User: A phenylalanine in a loop near the N-terminus marks the site on my target, a hydrolase from Thermogymnomonas acidicola.

Target: MSSFSVFQRSDCVFCRISKGEQEAAVILKEDGVVAFMDHAPVEPGHLLVVPEGHFENIFDIDMLAFLKVQSVAKKLARSAMVAMGADAVNIGQNNGPCANQVVMHYHLHVIPRWCDRQLQWGRRRVMLEELRETADKIREQLHRDWGDHVVEDIVLE

Starting minibinder: MRYRFRNPREAAEFAREKFSQYGYEFEDRSDEWLLAILFYYGTDEEIEALAEAARRGPEALARELEKVARRIEEEHYQ

The predicted pose of the binder on its target:
């Protein structure tokens, strides 16, 4: 057995958020998917959609978990845009450090955008209470748009 | 600053070479990317602590890796 196995991590900050062991402004936790506010958003309403299970990136996430995350991000894109009064949404992901991934737990970014603001990628820390207020607005819109059961029952055939 | 890397690949290459001195070898992409994160975003003090832990053995190294990784990921949700 090689010594490199000591470096395999199966628990991280997103795992802890998923388990309720790290404080976060959670929008949704349902059927293997967790969505929560980025604590240093690029724009108001910037949120993350992650699998509850620990997969590091697009290359090792299983297909079902991947599809569930995509499905929820699609729904949250509309609901976040409406809740925030935004004109558009960026959806993106970073897979690997050279693509600027820092937390090695697969995650999609959903970032509301406004036509009268310059596109920018700067980040500023925001207080948890403010993040929770924003998360509440998005969650309310999410359920208004899609009902109480957001995650679809996906069958791979 | 003692440790400066142009990009995360350089950080991983440095880390891999440094740890090989103590008999640690990394064979997969996941380990390489973890090393990239730790050395690219770690402070000089954290990188030195990783090196010291590596000299003490794999259990000490694992604890220090976890400690530094947690600090970095709590700062950066990228």
């Amino acid at each position: 057995m090689s010594s490199f196995s000591v470096f395999q991590r199966s628990d991280c900050v997103f795992c802890r958020i998923s388990k309720g062991e790290q404080e976060a402004a959670v929008i949704l936790k349902e059927d293997g998917v967790v969505a929560f506010m980025d604590h240093a958003p690029v724009e108001p309403g910037h949120l993350l959609v992650v699998p509850e299970g620990h997969f590091e990136n697009i290359f090792d996430i299983d297909m079902l978990a991947f599809l569930k995350v995509q499905s929820v991000a699609k729904k949250l894109a509309r609901s976040a845009m409406v809740a925030m009064g935004a004109d558009a949404v960026n959806i993106g992901q970073n897979n690997g450090p050279c693509a600027n991934q820092v937390v090695m737990h697969y995650h999609l970014h959903v970032i509301p955008r406004w036509c009268d603001r310059q596109l920018q990628w700067g980040r500023r820390r925001v207080m948890l209470e403010e993040l929770r207020e924003t998360a509440d607005k998005i969650r309310e819109q999410l359920h208004r748009d899609w009902g109480d059961h957001v995650v679809e029952d996906i069958v791979l055939e | 600053m003692r440790y400066r890397f142009r990009n995360p690949r350089e950080a991983a290459e440095f880390a891999r070479e440094k740890f090989s001195q103590y008999g640690y070898e990394f064979e997969d992409r996941s380990d390489e990317w973890l090393l990239a994160i730790l050395f690219y975003y770690g402070t000089d003090e954290e990188i030195e602590a990783l090196a010291e832990a590596a000299r003490r053995g794999p259990e000490a190294l694992a604890r220090e890796l976890e400690k530094v990784a947690r600090r970095i990921e709590e700062e950066h949700y990228q």

How do they fit together?

Reply: That phenylalanine, target F7, meets binder F26, D31, L34, L61 and L65. The binder's second helix lies against the target loop spanning N95 to M104, and its tail reaches target F14, F36 and H107. Every structure and binding effect here, however plausible, is computed rather than measured.

User: Taking the best design so far as the parent each time, what does H76R+Y77V+Q78L do?

Reply: In the binder's tail, H76 touches target V102, Y77 fills a pocket including V13, F14, I17, F36 and L48, and Q78 forms backbone hydrogen bonds with V102 and V103. The variant is predicted to be very harmful, with no reliable binding mode. Valine is probably too small for that pocket, though the other mutations may contribute.

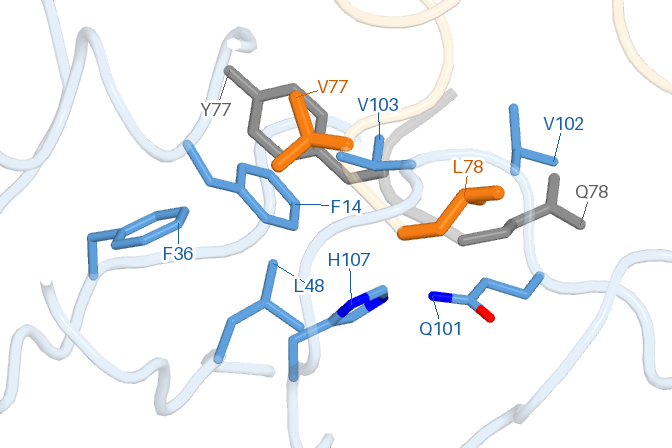
Binder Y77V+Q78L overlaid on the parent's pose near target F14, F36 and V102, with old side chains gray, new ones orange and target residues blue. Only one of the repeated predictions is pictured each time, with dashes for its possible hydrogen bonds; the text follows the consensus of the predictions, so the two can differ.

User: And Y24D+D28A+L65I?

Reply: Binder loop residues Y24 and D28 make no lasting target contact, while L65, in the fourth helix, rests on target F7. The calculation strongly disfavors this variant and cannot place it dependably. Isoleucine's branch near the backbone may fit F7 poorly, or the loop mutations may unsettle the binder's fold.

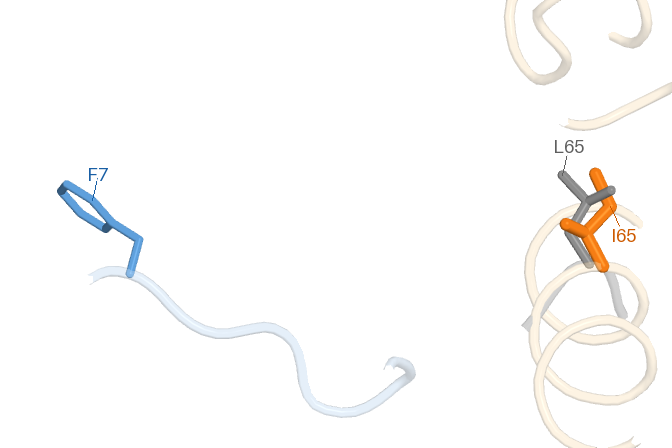
Binder L65I beside target F7.

User: What about E25Q+E27I+E74A?

Reply: Binder E25 and E27 lie in a loop outside the interface; E74, in the fourth helix, forms a salt bridge with target R16. The predicted effect is strongly negative, leaving the complex uncertain. Alanine cannot pair with R16, and removing these acids also shifts the binder's net charge. Either could matter.

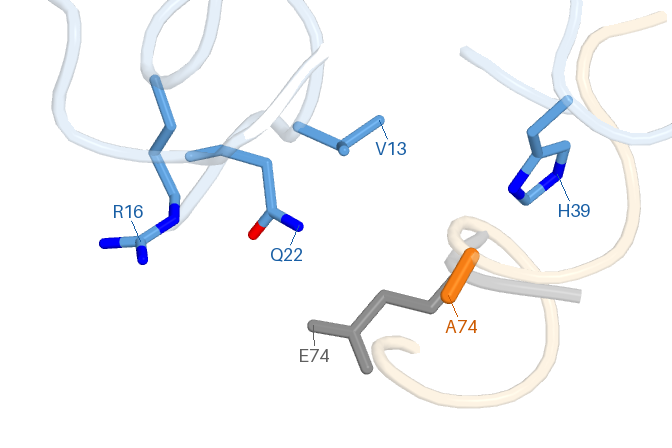
Binder E74A near target V13, R16 and H39.

User: How does E66Q+E74W+Y77S fare?

Reply: Binder E66 and E74 pair with target R9 and R16, respectively, and Y77 occupies the F14 pocket. This combination is predicted to be very harmful, and no convincing pose emerges. It removes those charge pairs and puts a small polar group in a largely hydrophobic cavity, which plausibly costs much of the packing.

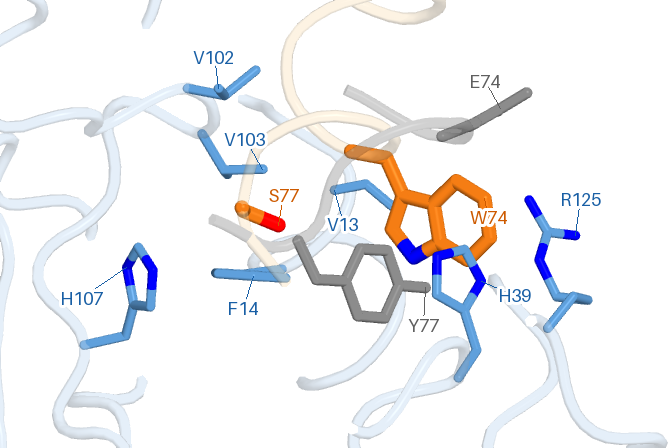
Binder Y77S+E74W overlaid on the parent's pose near target V13, F14 and H39.

User: What happens with W33D+Y40A in the second helix?

Reply: Binder W33 lies against target F59, N95, G96, P97 and M104, whereas Y40 has no stable contact. The variant is heavily disfavored, without a trustworthy pose. A short, charged aspartate seems a poor substitute for a broad ring on this mostly nonpolar surface, although Y40A could also weaken the fold.

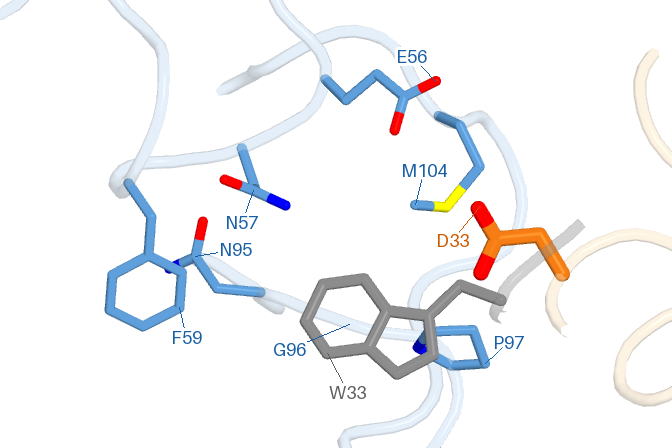
Binder W33D near target F59, P97 and M104.

User: And E32Q+L34M+Y77W?

Reply: Binder E32 makes no lasting contact, L34 touches target F7 and R9, and Y77 sits in the F14 pocket. The variant is predicted to be helpful and becomes the parent. W77 keeps the same neighbors and the backbone hydrogen bond to target H107, while M34 spans F7 and M104. Q32 stays uninvolved, and binder E74 loses its bridge to R16. A larger ring and a flexible methionine may fill space better, but their contributions cannot be separated.

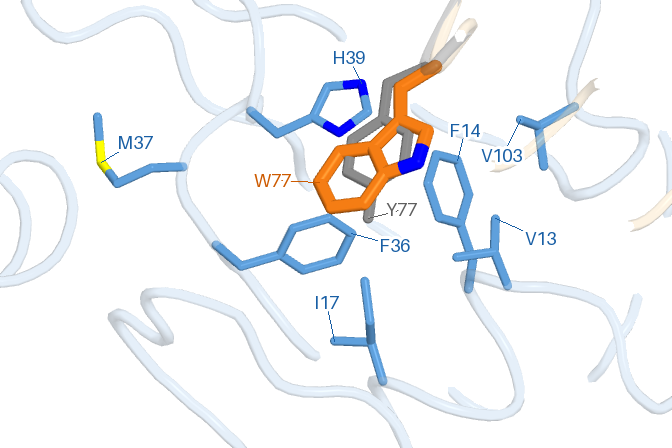
Binder Y77W among target V13, F14, I17 and F36.

User: What does P8D+E73Q+E74R do to that parent?

Reply: Binder P8, in the first helix, touches target P97 and C98. E73 pairs with target R9 and hydrogen-bonds to the V13 backbone, while E74 only grazes H39 and R125. The predicted effect is severely negative, with no dependable pose. Likely costs include a charge against P97, a lost salt bridge and an arginine near target R16.

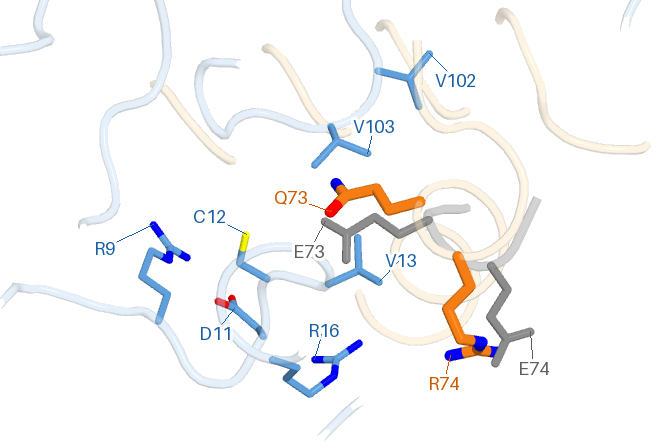
Binder E73Q+E74R near target R9, V13 and R16.

User: How about W33P+I37L+H76L?

Reply: Binder W33 covers the target's F59 and P97 patch, I37 touches P97, V102 and M104, and H76 meets V102. The calculation strongly disfavors the variant and finds no settled arrangement. Proline removes the large ring and can distort a helix, making it the leading suspect.

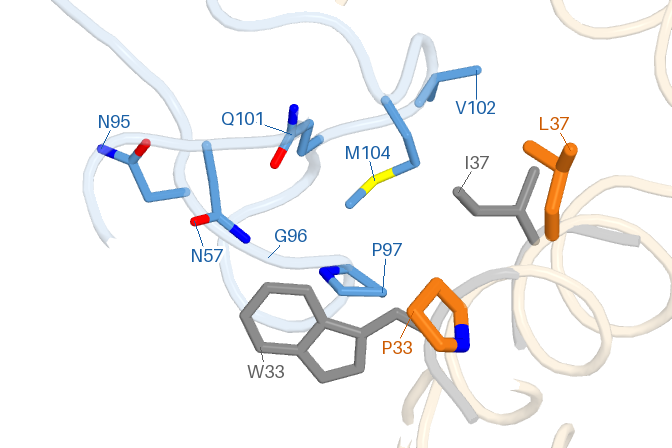
Binder W33P+I37L near target P97, V102 and M104.

User: And P8L+E74L?

Reply: Binder P8 rests on target P97 and C98; E74 is peripheral. Together these mutations are predicted to be very harmful. L8 retains only P97, and L74 merely brushes the target around R16. Binder W33 gains C98 but leaves F59 and N95, and S30 loses its hydrogen bond to target E56, suggesting that the second helix shifts.

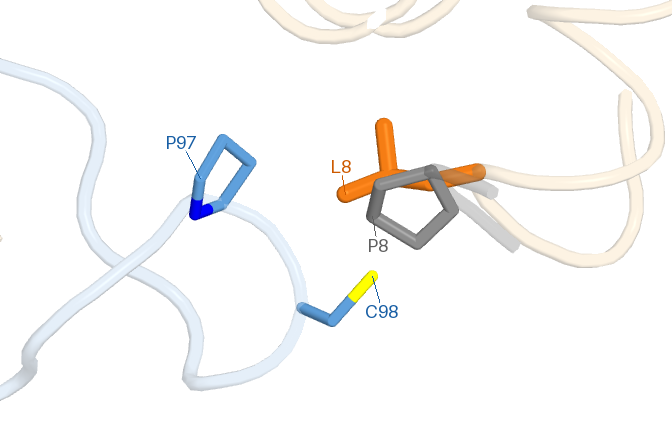
Binder P8L beside target P97 and C98.

User: What about P8I+I37L?

Reply: Both binder residues touch target P97, with P8 also reaching C98 and I37 reaching V102 and M104. The predicted effect is strongly negative. I8 loses C98, L37 loses M104, and binder W33 again moves toward C98, leaving F59, N95 and G96. Restoring the bridge from binder E74 to R16 does not compensate. The repeated shift suggests that proline at position 8 helps seat W33.

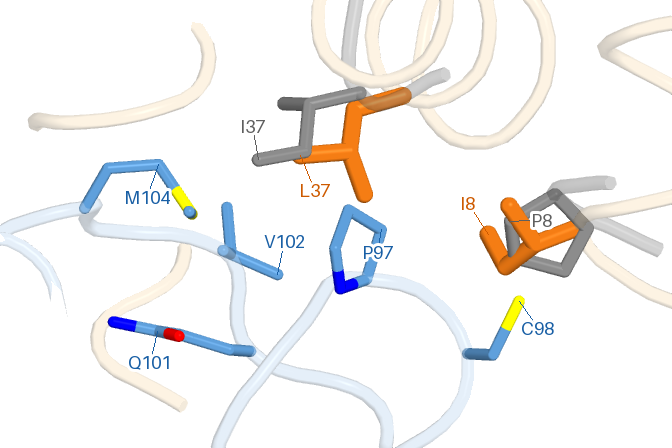
Binder P8I+I37L near target P97, C98 and M104.

User: How does Y41H+A69Q compare?

Reply: Binder Y41, in the second helix, hydrogen-bonds to target N100 and touches V102; A69, in the fourth, skims R9. This variant is favored by the calculation and is carried forward. H41 keeps only V102, and Q69 lightly touches Q8 and C12. Target R9 trades binder E66 and E73 for S30 and D31, while binder A62 gains V6. That rearrangement may explain the gain, despite binder Q78 losing its hydrogen bond to H107.

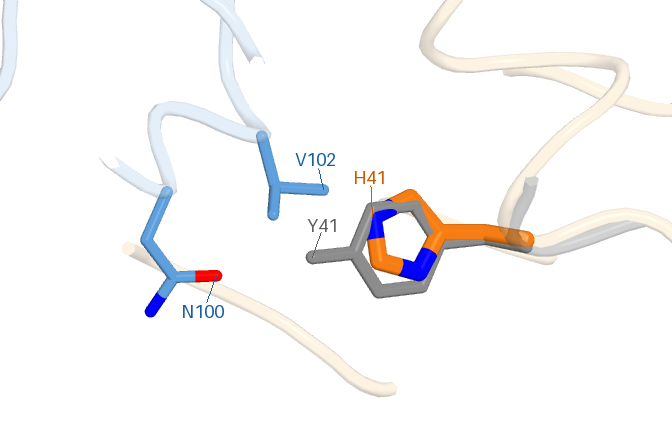
Binder Y41H near target N100 and V102.

User: And S20A+E25V+I37V?

Reply: Binder S20, in the first helix, and E25 have no lasting target contacts; I37 sits against P97, V102 and M104. The set is predicted to be very harmful, and its placement is unreliable. The contacts do not explain why, and the loss cannot be assigned to any one mutation.

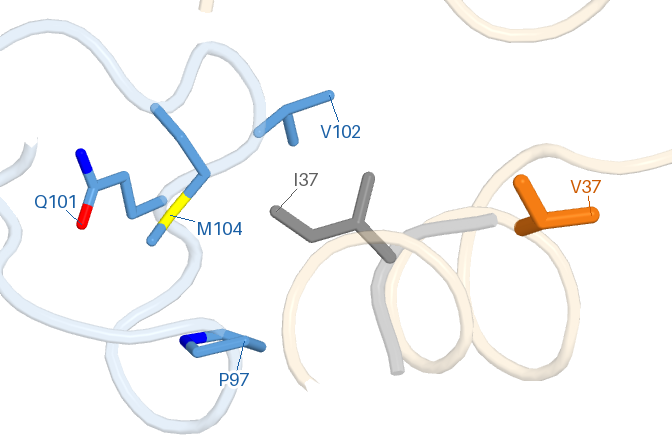
Binder I37V overlaid on the parent's pose near target P97, V102 and M104.

User: What about I37V+E66L+H76M?

Reply: Besides I37, this changes binder E66, which touches target Q8 near the like-charged D11, and H76, which touches V102. The predicted effect is positive, making this the parent. V37 keeps isoleucine's partners, L66 keeps Q8, and M76 keeps V102. Relief of repulsion with D11 may help, as may a nonpolar methionine against valine. Evidently V37 can be accommodated, which casts suspicion on its earlier companions.

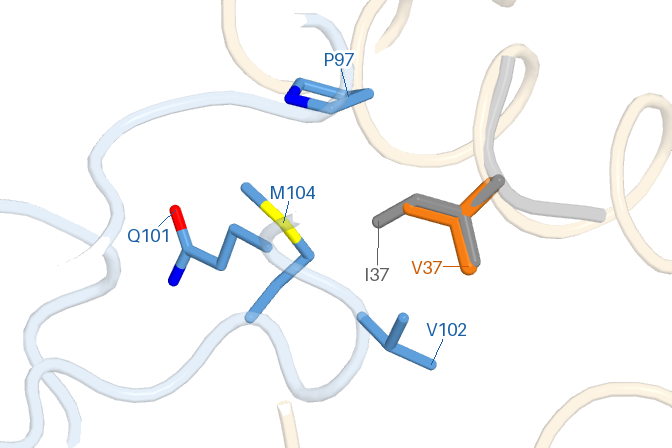
Binder I37V among target P97, V102 and M104.

User: And S30T+V37I+W77Y?

Reply: Binder S30 hydrogen-bonds to target R9 and E56, V37 touches the P97 loop, and W77 fills the F14 pocket. The calculation disfavors this variant. T30 touches both partners without those hydrogen bonds, I37 keeps the same neighbors, and Y77 loses the backbone bond to H107. These losses may outweigh new polar contacts, including a salt bridge from binder D28 to R9.

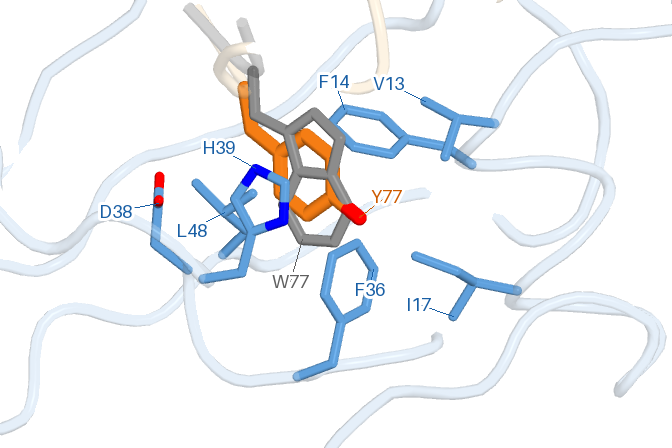
Binder W77Y among target F14, I17, F36 and L48.

User: What does E27A+R29M+R70Y do?

Reply: Binder E27 makes no lasting contact, R29 grazes target F59, and R70 sits near the like-charged R16. The predicted effect is strongly negative. A27 and M29 do not engage the target, and Y70 hardly reaches R16. Binder F26 loses V6 and F7, and D31 loses F7, so disturbed packing there probably outweighs any relief of repulsion.

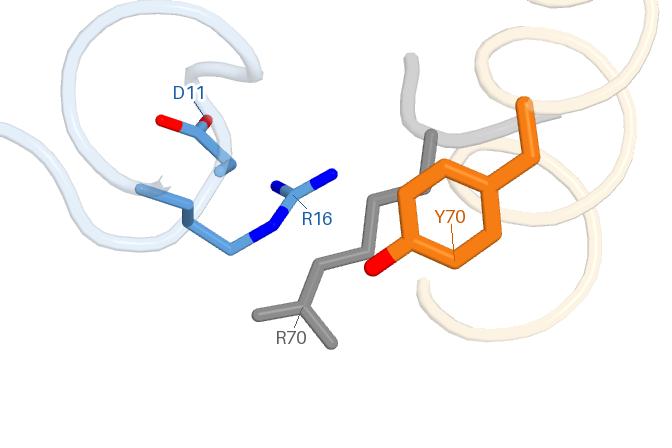
Binder R70Y near target D11 and R16.

User: How about I72V+E75K?

Reply: Late in the binder's fourth helix, I72 just brushes target V102, and E75 brushes H39. The pair is predicted to be harmful. The replacements make the same faint contacts, but binder W77 loses its backbone bond to H107, hinting that these positions help orient the tail.

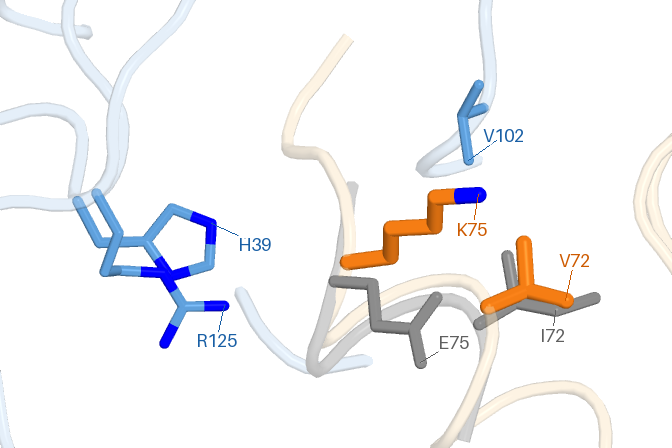
Binder I72V+E75K near target H39, V102 and R125.

User: And S30P+L65Q+E73D?

Reply: Binder S30 bonds to target R9 and E56, L65 covers V6 and F7, and E73 touches C12, V13 and V103 while bonding to the V13 backbone. The variant is strongly disfavored. P30 only packs against R9; Q65 keeps F7 and bonds to the Q8 backbone but loses V6; D73 merely touches V13. Binder W77 also loses its H107 bond. Proline's missing hydroxyl and aspartate's shorter reach plausibly contribute.

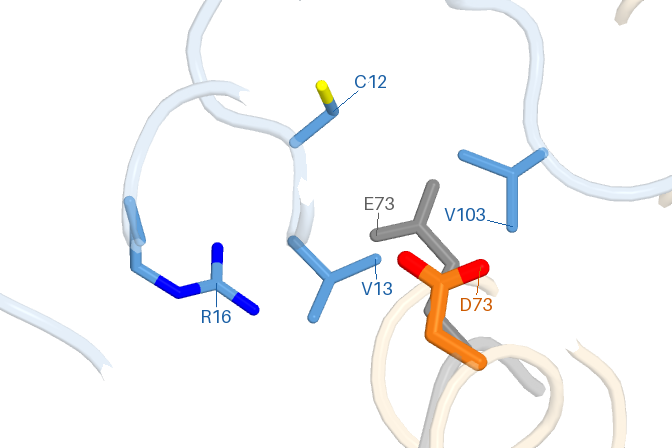
Binder E73D near target C12, V13 and V103.

User: What about P8R+V37G?

Reply: Binder P8 and V37 both rest on target P97, with V37 also meeting V102 and M104. These mutations are predicted to be very harmful, yielding no credible pose. Glycine likely leaves a gap and loosens the helix, while arginine brings bulk and charge to a nonpolar contact.

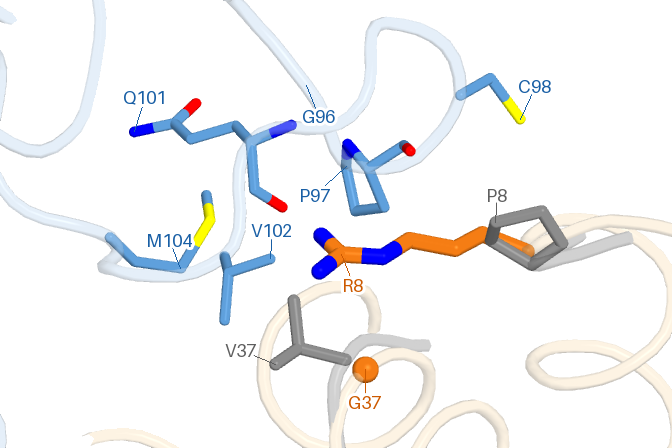
Binder P8R+V37G overlaid on the parent's pose near target P97, C98 and V102.

User: Which design comes out best, and what does this target want?

Reply: The best carries E32Q+L34M+I37V+Y41H+E66L+A69Q+H76M+Y77W. It is predicted to bind far better than the start, with a confidently modelled interface.

Final design: MRYRFRNPREAAEFAREKFSQYGYEFEDRSDQWMLAVLFYHGTDEEIEALAEAARRGPEALARELLKVQRRIEEEMWQ

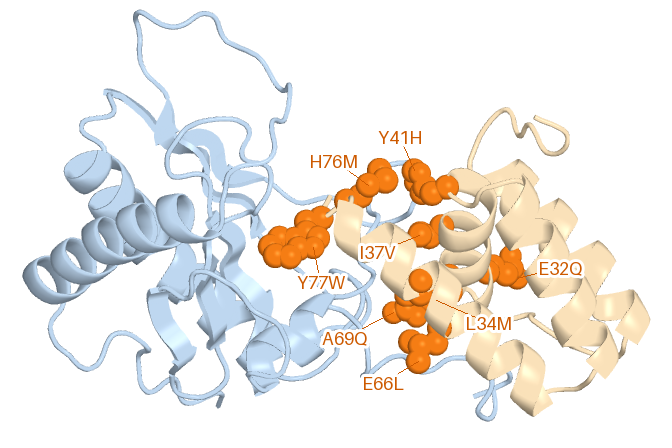
The whole final complex, with the target pale blue, the binder pale orange and side chains that differ from the start as orange spheres.

Because mutations come in groups, individual preferences remain inferences. The predictions favor a large aromatic at binder position 77, preferably tryptophan, in the target's F14 pocket, with the tail's backbone bonded to V102, V103 and H107. They favor P8, W33 and a compact branched residue at 37 around target P97, and hydrophobic F26, M34 and L65 around target F7. Among polar contacts, they favor binder S30 and D31 beside target R9, S30 also reaching E56, and a full-length glutamate at 73 reaching the V13 backbone.

The calculations argue against small residues at 77, replacing P8 or W33, and putting proline or glycine into the second helix's contact face. An acid at 66, near target D11, also seems best avoided. Even positions with little target contact deserve caution, since they may hold the contacting residues in place.